An aspartate near the end of a helix, just before a proline-bearing loop, lay at the center of the modelled binding site on the target, a carrier domain-containing protein from Chlorobiaceae. The binder was a nanobody. Every structure here was computed, and every verdict on binding is a prediction drawn from a modelled interface, not a measurement.

Target sequence, possibly one domain of the protein: MASLSKDEIREQLLRYLDETFPLFDPEAPDDTPMTEHGVDSLGTTNIVVHLEQRYLIRIDDSEITRANLGSVGALANFLDAKLNA

Starting nanobody: QVQLVESGGGLVQAGGSLRLSCAASGFTISDDVMRWYRQAPGKEREWVAAINPSGSSTYYADSVKGRFTISRDNAKNTVYLQMNSLKPEDTAVYYCNVALYYGGGGVTAYWGQGTQVTVSA

Predicted structure:
Amino acid sequence: MASLSKDEIREQLLRYLDETFPLFDPEAPDDTPMTEHGVDSLGTTNIVVHLEQRYLIRIDDSEITRANLGSVGALANFLDAKLNA
Amino acid sequence: QVQLVESGGGLVQAGGSLRLSCAASGFTISDDVMRWYRQAPGKEREWVAAINPSGSSTYYADSVKGRFTISRDNAKNTVYLQMNSLKPEDTAVYYCNVALYYGGGGVTAYWGQGTQVTVSA
Repeated sequence: MASLSKDEIREQLLRYLDETFPLFDPEAPDDTPMTEHGVDSLGTTNIVVHLEQRYLIRIDDSEITRANLGSVGALANFLDAKLNA
Repeated sequence: QVQLVESGGGLVQAGGSLRLSCAASGFTISDDVMRWYRQAPGKEREWVAAINPSGSSTYYADSVKGRFTISRDNAKNTVYLQMNSLKPEDTAVYYCNVALYYGGGGVTAYWGQGTQVTVSA
């Protein structure tokens, strides 16, 4: 199975967020807080479930943090580390 | 080149209806989320509605929920906004929007030039 580059990971995240969250702005800076995209705690749960199912990974409760999941950039870094470690 | 062209705007009395169209060219809308925005004079642009690629999920701002319906016809490469029970506060220029993904992490948003909707009391 070919590994995903960080750019490919970012594009997959952008497409998912664009489809799932009606207020998501795919042209916003990558450090834009997810709350500015209209993502609340239920939305964060949806993201976690999506990542676990799409990429066949496990995300522990301790990993559910703003540093890991709080922006597109954070999500991309987190997923890159999970998939390419 | 990618182009979005809105049409169907006009002057209508309160309580009336209009149907807006957004014809896309230069790309096929079938894989893309499509959105409507509006901008009233002196106000910031605000989101109105969104529809997922298949058309199975639709989303609306609270101010239009129950009165407006977004739909798509992928075969005609066109998105629609059916506006019923129009109010003067719906007066705005309405814009169609899409974000396109070109591979390698690139994204570009495209906007139409807009269509004016004016709702008289």

Residues are numbered sequentially along each chain, not by an antibody scheme. In the starting model, binder Arg35 in CDR1, the first binding loop, formed a salt bridge with that aspartate, Asp18, and hydrogen-bonded to the target backbone at Asp18, Phe21 and Pro22. Binder Val33 and Pro53 lay against target Glu19, while framework Trp47 and CDR2 Tyr59 met target Pro22. CDR3 spanned the target's helix from Arg10 to Asp18 and its loop at Pro26 and Glu27. A script made each variant from the best design so far, and changes were carried forward only when the prediction improved.

In the model, V33L+P53H+Y101F rendered the binder less sticky toward the target. Val33 and Pro53 had both rested on target Glu19, and CDR3 Tyr101 had lain along the helix and hydrogen-bonded to target Asp18. The variant could not be placed reliably, so its contacts were unknown, although larger side chains may have crowded Glu19. The starting design was kept.

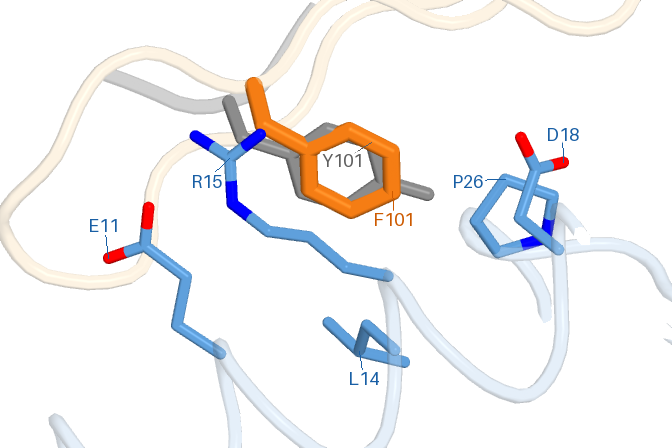
Y101F is shown with the old side chain in gray, the new one in orange, and target residues including Leu14, Arg15 and Asp18 in blue. Here and below, any dashes link polar atoms that lie close in one sampled model; a bond that most other predictions lack is treated as absent in the text.

The affinity of the P53N+T108K+A109R variant was estimated to be higher than that of the starting design. In CDR3, Arg109 kept alanine's backbone hydrogen bond to target Glu27, added a salt bridge with Asp25 and packed along Asp25 to Glu27. Positive charge plausibly suited this acidic loop, although no change was tested alone. Binder Asn53 and Lys108 only grazed the target, and the CDR3 glycines lost their hydrogen bonds to target Glu11. All three changes were carried forward.

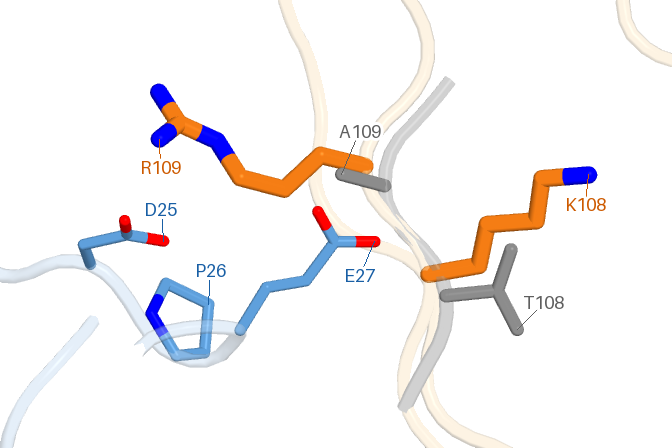
A109R and T108K are shown with target Asp25, Pro26 and Glu27.

Once V33A+Y101I+G103K was in the sequence, predicted affinity was higher. Ile101 gave up tyrosine's hydrogen bond to target Asp18 but still covered Leu14, Arg15 and Asp18, and its backbone bonded to Arg15. Ala33 and Asn53 gained backbone hydrogen bonds to target Glu19, and Arg35 and Ala50 settled against target Pro22, which suggested that smaller side chains allowed a closer approach. Lys103 merely brushed the helix. This variant became the best design so far.

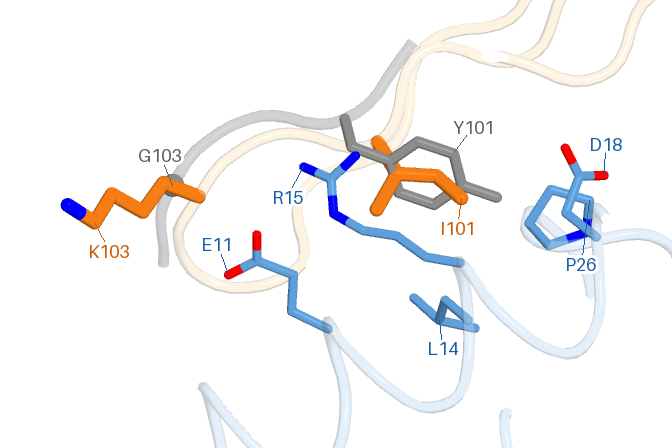
Y101I and G103K are shown with target Glu11, Leu14, Arg15 and Asp18.

Y59F+K108T+R109S seemed to enhance predicted affinity. Phe59 stayed on target Pro22 but lost tyrosine's hydrogen bond to the Thr20 backbone. Arg109, by then salt-bridged to target Asp25 and Glu27, gave way to a serine hydrogen-bonded to Glu27, and the restored Thr108 remained peripheral. These contacts did not explain the gain, but they indicated that the salt bridges were dispensable in this setting. The changes were carried forward.

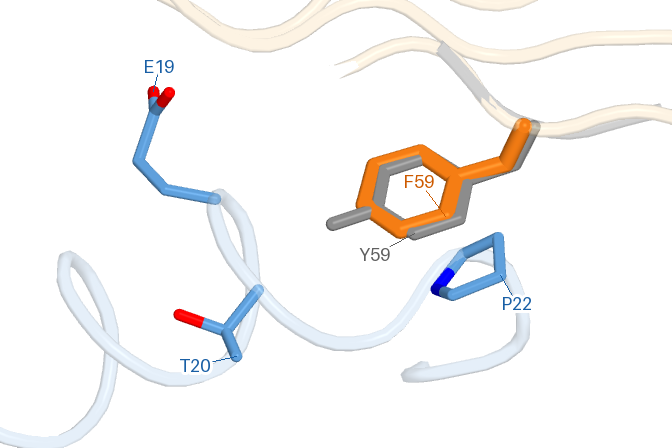
Y59F is shown with target Glu19, Thr20 and Pro22.

R35V+I101Y+V107N was predicted to make the binder far less sticky than the best design so far, and no dependable complex emerged. Valine could supply neither Arg35's salt bridge to target Asp18 nor its hydrogen bonds to the target backbone, a likely cost. The variant also returned a bulky ring to position 101 and put a polar amide where Val107 had rested on target Pro26 and Glu27, so the cause was not isolated.

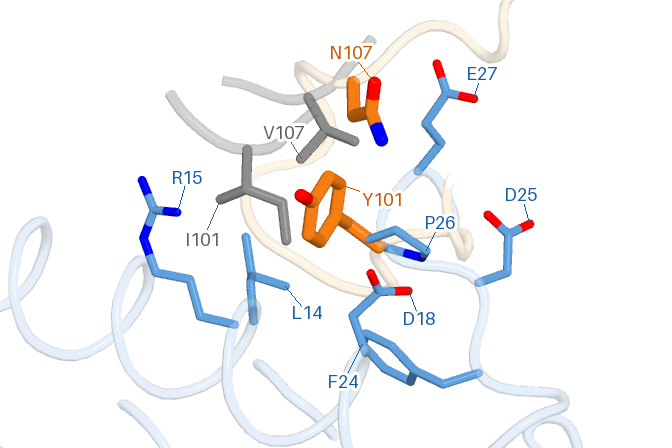
I101Y and V107N are laid onto the earlier design's pose beside target Leu14, Asp18, Pro26 and Glu27.

The estimated affinity of the D31W+F59Y+I101V variant was far below that of the best design so far, and its position on the target was uncertain. Tyr59 had been compatible with earlier complexes. The larger costs may therefore have come from shortening Ile101, which covered target Leu14, Arg15 and Asp18, or from placing tryptophan where CDR1 Asp31 had only skimmed target Glu19.

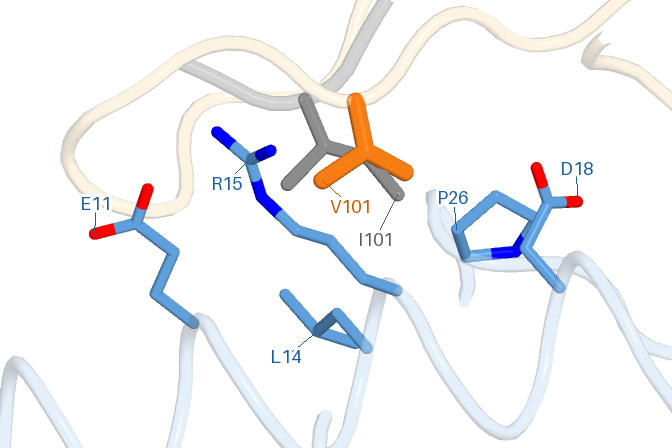
I101V is shown with target Leu14, Arg15 and Asp18.

With N53P+Y102H+G105L in the sequence, computed affinity was far lower, and the model found no convincing arrangement. Asn53 had made a backbone hydrogen bond to target Glu19, which proline, lacking an amide hydrogen, cannot donate. Leucine may also have strained CDR3 where the Gly105 backbone bonded to target Arg10. Tyr102 had made little contact to lose.

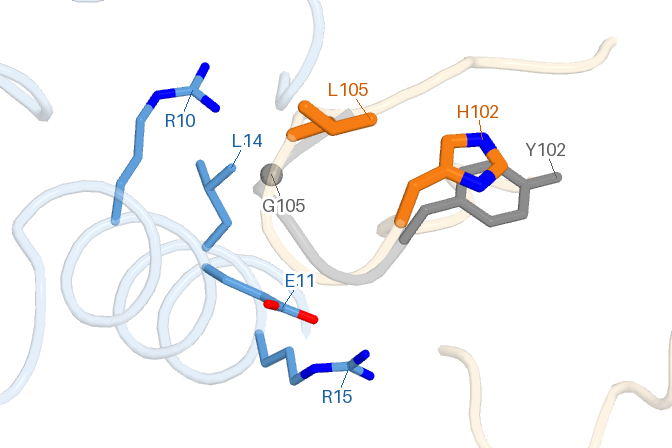
G105L and Y102H are shown with target Arg10, Glu11, Leu14 and Arg15.

N53K+Y102V+V107S appeared to diminish predicted affinity greatly, leaving no trustworthy contacts to inspect. Lysine might have seemed a match for target Glu19, but Asn53 already packed and hydrogen-bonded there. Serine offered less nonpolar surface than Val107 to the ring of target Pro26, a possible cost, while the change at 102 lay at the margin of the interface.

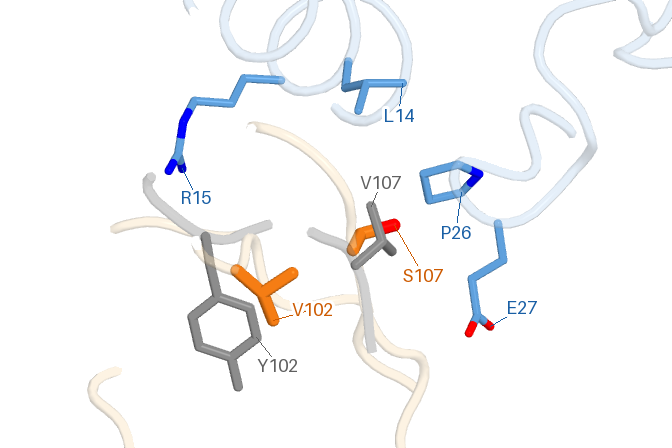
V107S and Y102V are laid onto the earlier design's pose beside target Leu14, Arg15, Pro26 and Glu27.

As modelled, D31R+A99I+G105D left the binder far less sticky, with no well-defined binding geometry. CDR3 Ala99 had fitted against target Pro26, where a branched isoleucine may have lacked room. Asp105 offered a charge complementary to target Arg10, but it replaced the flexible glycine whose backbone had bonded to that residue. The effect of reversing the charge at peripheral position 31 was unclear.

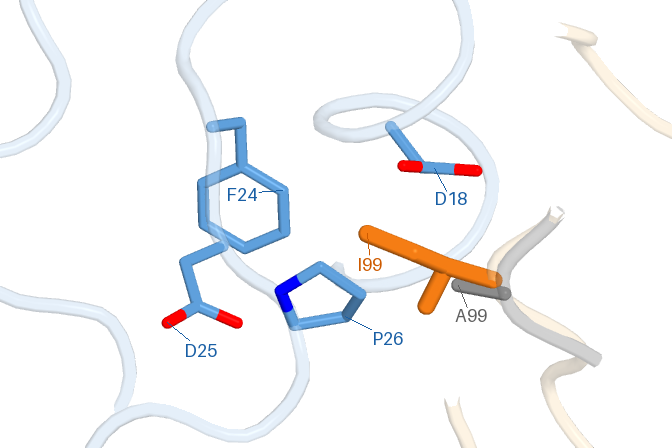
A99I is laid onto the earlier design's pose beside target Asp18, Phe24, Asp25 and Pro26.

The D31Q+Y102S+G104L variant was estimated to have lower affinity than the best design so far. In that design the Gly104 backbone had regained its hydrogen bond to target Glu11, whereas Leu104 made no consistent contact. Ile101 also slipped off target Asp18, although Lys103 came to rest on Glu11. Gln31 and Ser102 stayed marginal, so a shift in CDR3 after the loss of glycine was a reasonable inference.

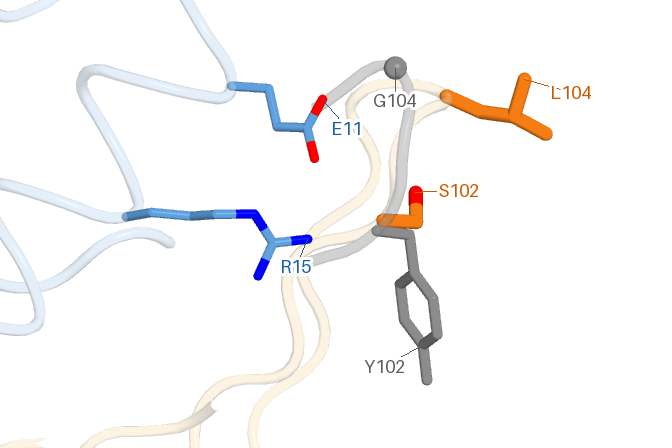
Y102S and G104L are shown with target Glu11 and Arg15.

Once A99K+Y102F+V107K was introduced, affinity was expected to be far lower, and the binder could not be docked with confidence. Ala99 and Val107 had both presented compact nonpolar side chains to target Pro26. Long, charged lysines probably suited that ring poorly, despite the acidic residues flanking it. Y102F removed only a hydroxyl at the edge of the site.

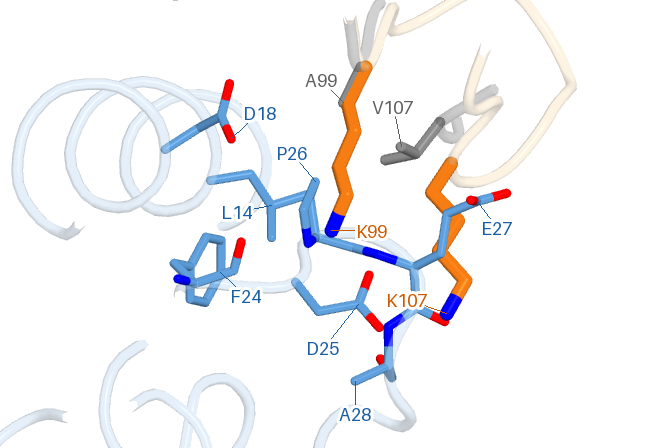
V107K and A99K are laid onto the earlier design's pose beside target Asp25, Pro26 and Glu27.

N52H+N53M+G104H seemed to reduce computed affinity sharply. In CDR2, Asn52 had lightly touched target Glu19 and Asn53 had engaged it more closely, while Gly104 in CDR3 had bonded to target Glu11. Added bulk may have disturbed either end of this stretch of helix, but the variant's structure was too uncertain to say which.

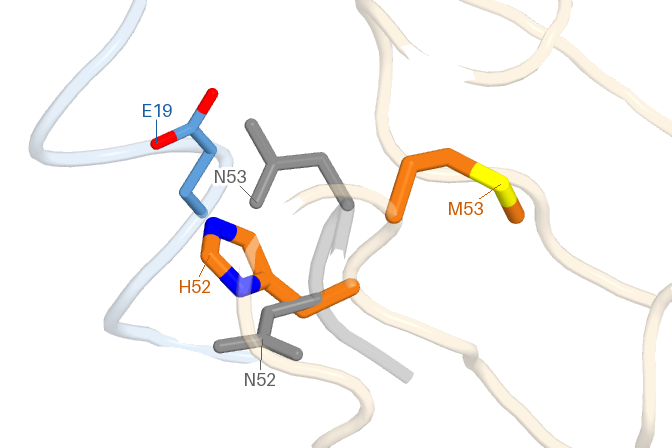
N52H and N53M are shown with target Glu19.

In the prediction, N53G+G104K+G105L rendered the binder far less sticky. Gly53 kept the backbone hydrogen bond to target Glu19 but lost asparagine's packing, and Lys104 and Leu105 no longer held target Glu11 and Arg10. Ala33 also stopped packing against Glu19, as did Arg35 and Ala50 against target Pro22. A new backbone hydrogen bond from Ser109 to target Glu27 apparently could not offset this broad loosening.

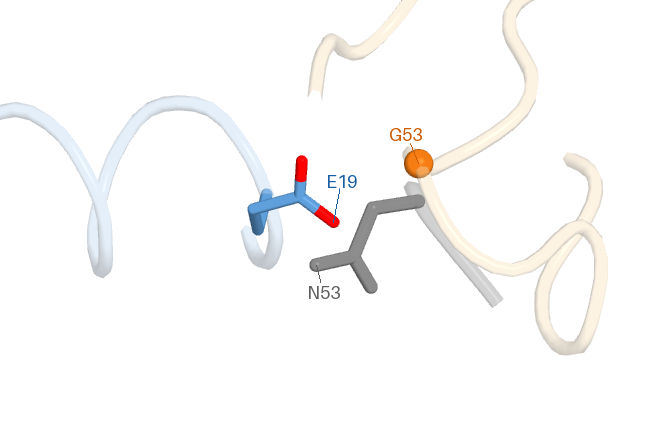
N53G is shown with target Glu19.

Affinity for the N52Y+G105M+S109F variant was estimated to be much lower than for the best design so far, and no reliable complex was obtained. Phenylalanine could not reproduce Ser109's side-chain hydrogen bond to target Glu27, and methionine replaced the glycine that bonded to target Arg10. Tyrosine added bulk near target Glu19. Any of these enlargements could have contributed.

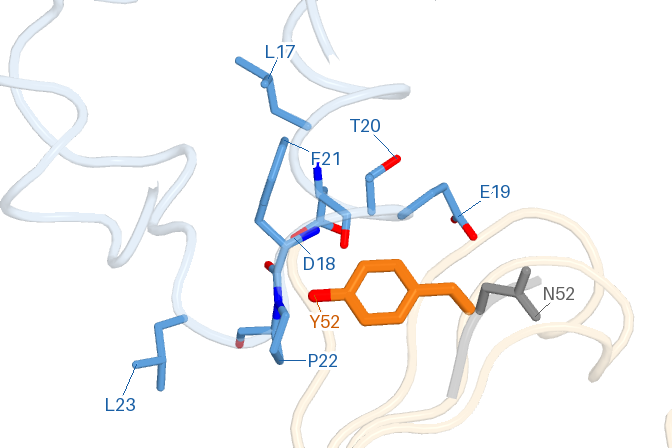
N52Y is laid onto the earlier design's pose beside target Asp18, Glu19, Thr20 and Pro22.

With R35F+N52T+F59L in place, predicted affinity was far lower and the binder's orientation was unresolved. Like valine earlier, phenylalanine lacked the charged, hydrogen-donating group with which Arg35 held target Asp18 and the nearby backbone. Leu59 also removed an aromatic ring from target Pro22, while Asn52 had contributed little contact. The result was consistent with an anchoring role for Arg35, without isolating it.

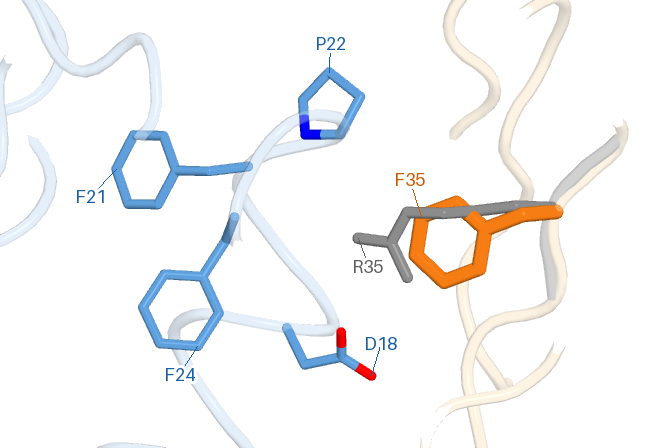
R35F is laid onto the earlier design's pose beside target Asp18, Phe21, Pro22 and Phe24.

N52Y+Y102G+S109G appeared to weaken modelled affinity severely, and its contacts could not be assigned. Glycine removed the Ser109 hydroxyl that had bonded to target Glu27, and extra glycines may have left CDR3 too mobile. Asn52 and Tyr102 had scarcely met the target, although tyrosine at 52 may again have been too large beside Glu19.

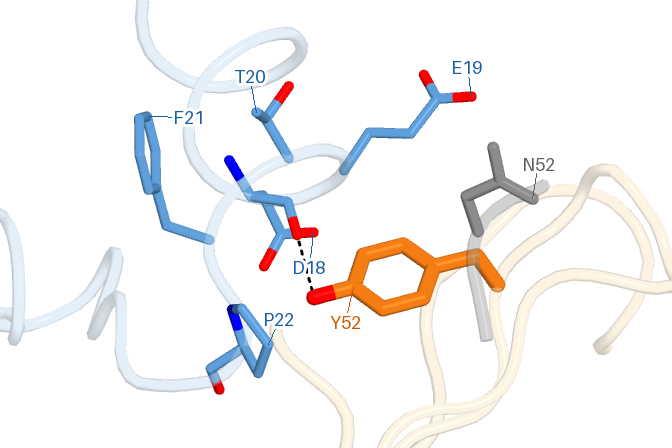
N52Y is shown with target Asp18, Glu19, Thr20, Phe21 and Pro22.

D32G+V107F+S109Q made the binder far less sticky in the computation, which settled on no clear placement. Phenylalanine preserved Val107's nonpolar character and glutamine could hydrogen-bond like Ser109, so excess size against target Pro26 and Glu27 was a plausible cause. Asp32 had only bordered target Glu19, but glycine there could have altered the shape of CDR1.

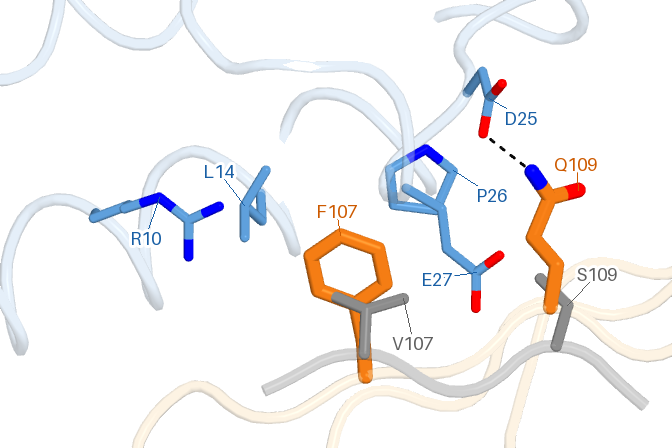
V107F and S109Q are shown with target Leu14, Asp25, Pro26 and Glu27.

The D32N+G105K+V107L variant's estimated affinity fell far short of that of the best design so far, without a credible model of the complex. Lysine put a positive side chain where Gly105 had bonded to the likewise positive target Arg10, and every replacement of this glycine had accompanied a large predicted loss. The milder changes, at Asp32 near target Glu19 and at Val107 on target Pro26, could not be excluded as causes.

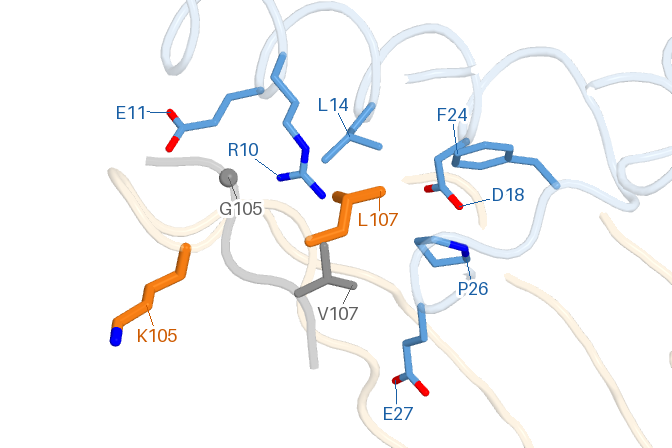
V107L and G105K are shown with target Arg10, Glu11, Leu14, Pro26 and Glu27.

Once R35N+K103D+G104L was in the sequence, affinity was predicted to be far lower, and the binding mode was indeterminate. Asparagine was neutral and probably too short to replace Arg35 at target Asp18, Phe21 and Pro22. Asp103 brought negative charge near target Glu11, and Leu104 again displaced the glycine that had bonded to that residue.

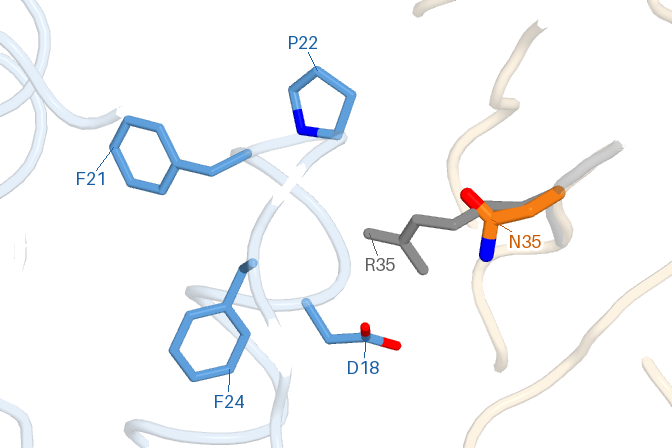
R35N is laid onto the earlier design's pose beside target Asp18, Phe21, Pro22 and Phe24.

The best design overall was the fourth variant, which differed from the start by V33A+P53N+Y59F+Y101I+G103K+A109S. It was predicted to bind far better than the starting nanobody, and its interface was modelled with confidence.

Final nanobody: QVQLVESGGGLVQAGGSLRLSCAASGFTISDDAMRWYRQAPGKEREWVAAINNSGSSTFYADSVKGRFTISRDNAKNTVYLQMNSLKPEDTAVYYCNVALIYKGGGVTSYWGQGTQVTVSA

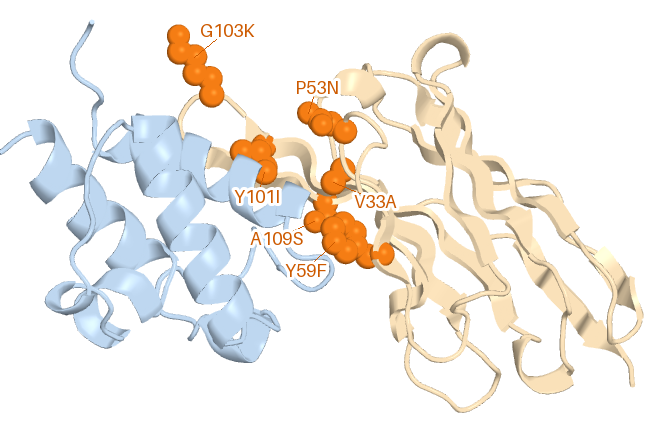
The whole final complex is shown with the target in pale blue, the binder in pale orange and the side chains that differ from the start as orange spheres.

Because changes always came in groups, the preferences at single positions remained inferences. The predictions favored an arginine at binder position 35, pairing with target Asp18 and hydrogen-bonding to the backbone of Asp18, Phe21 and Pro22. They favored nonpolar cover for the target's prolines, with Trp47, Ala50 and Phe59 around Pro22 and the compact Ala99 and Val107 on Pro26. Along the helix, the preferred design set Ile101 against target Leu14, Arg15 and Asp18, and held target Glu19 through the backbones and modest side chains of Ala33 and Asn53. Glycines at 104 and 105 brought the CDR3 backbone to target Glu11 and Arg10, and a small hydrogen-bonding serine at 109 sufficed for target Glu27.

The predictions disfavored variants that replaced Arg35, gave side chains to Gly104 or Gly105, put bulkier or polar residues at 99 or 107, or placed large rings at 52. Although the site was acidic, added positive charge was no dependable route to higher predicted affinity. The models instead favored a close fit of mostly small side chains and backbone hydrogen bonds around one well-placed arginine.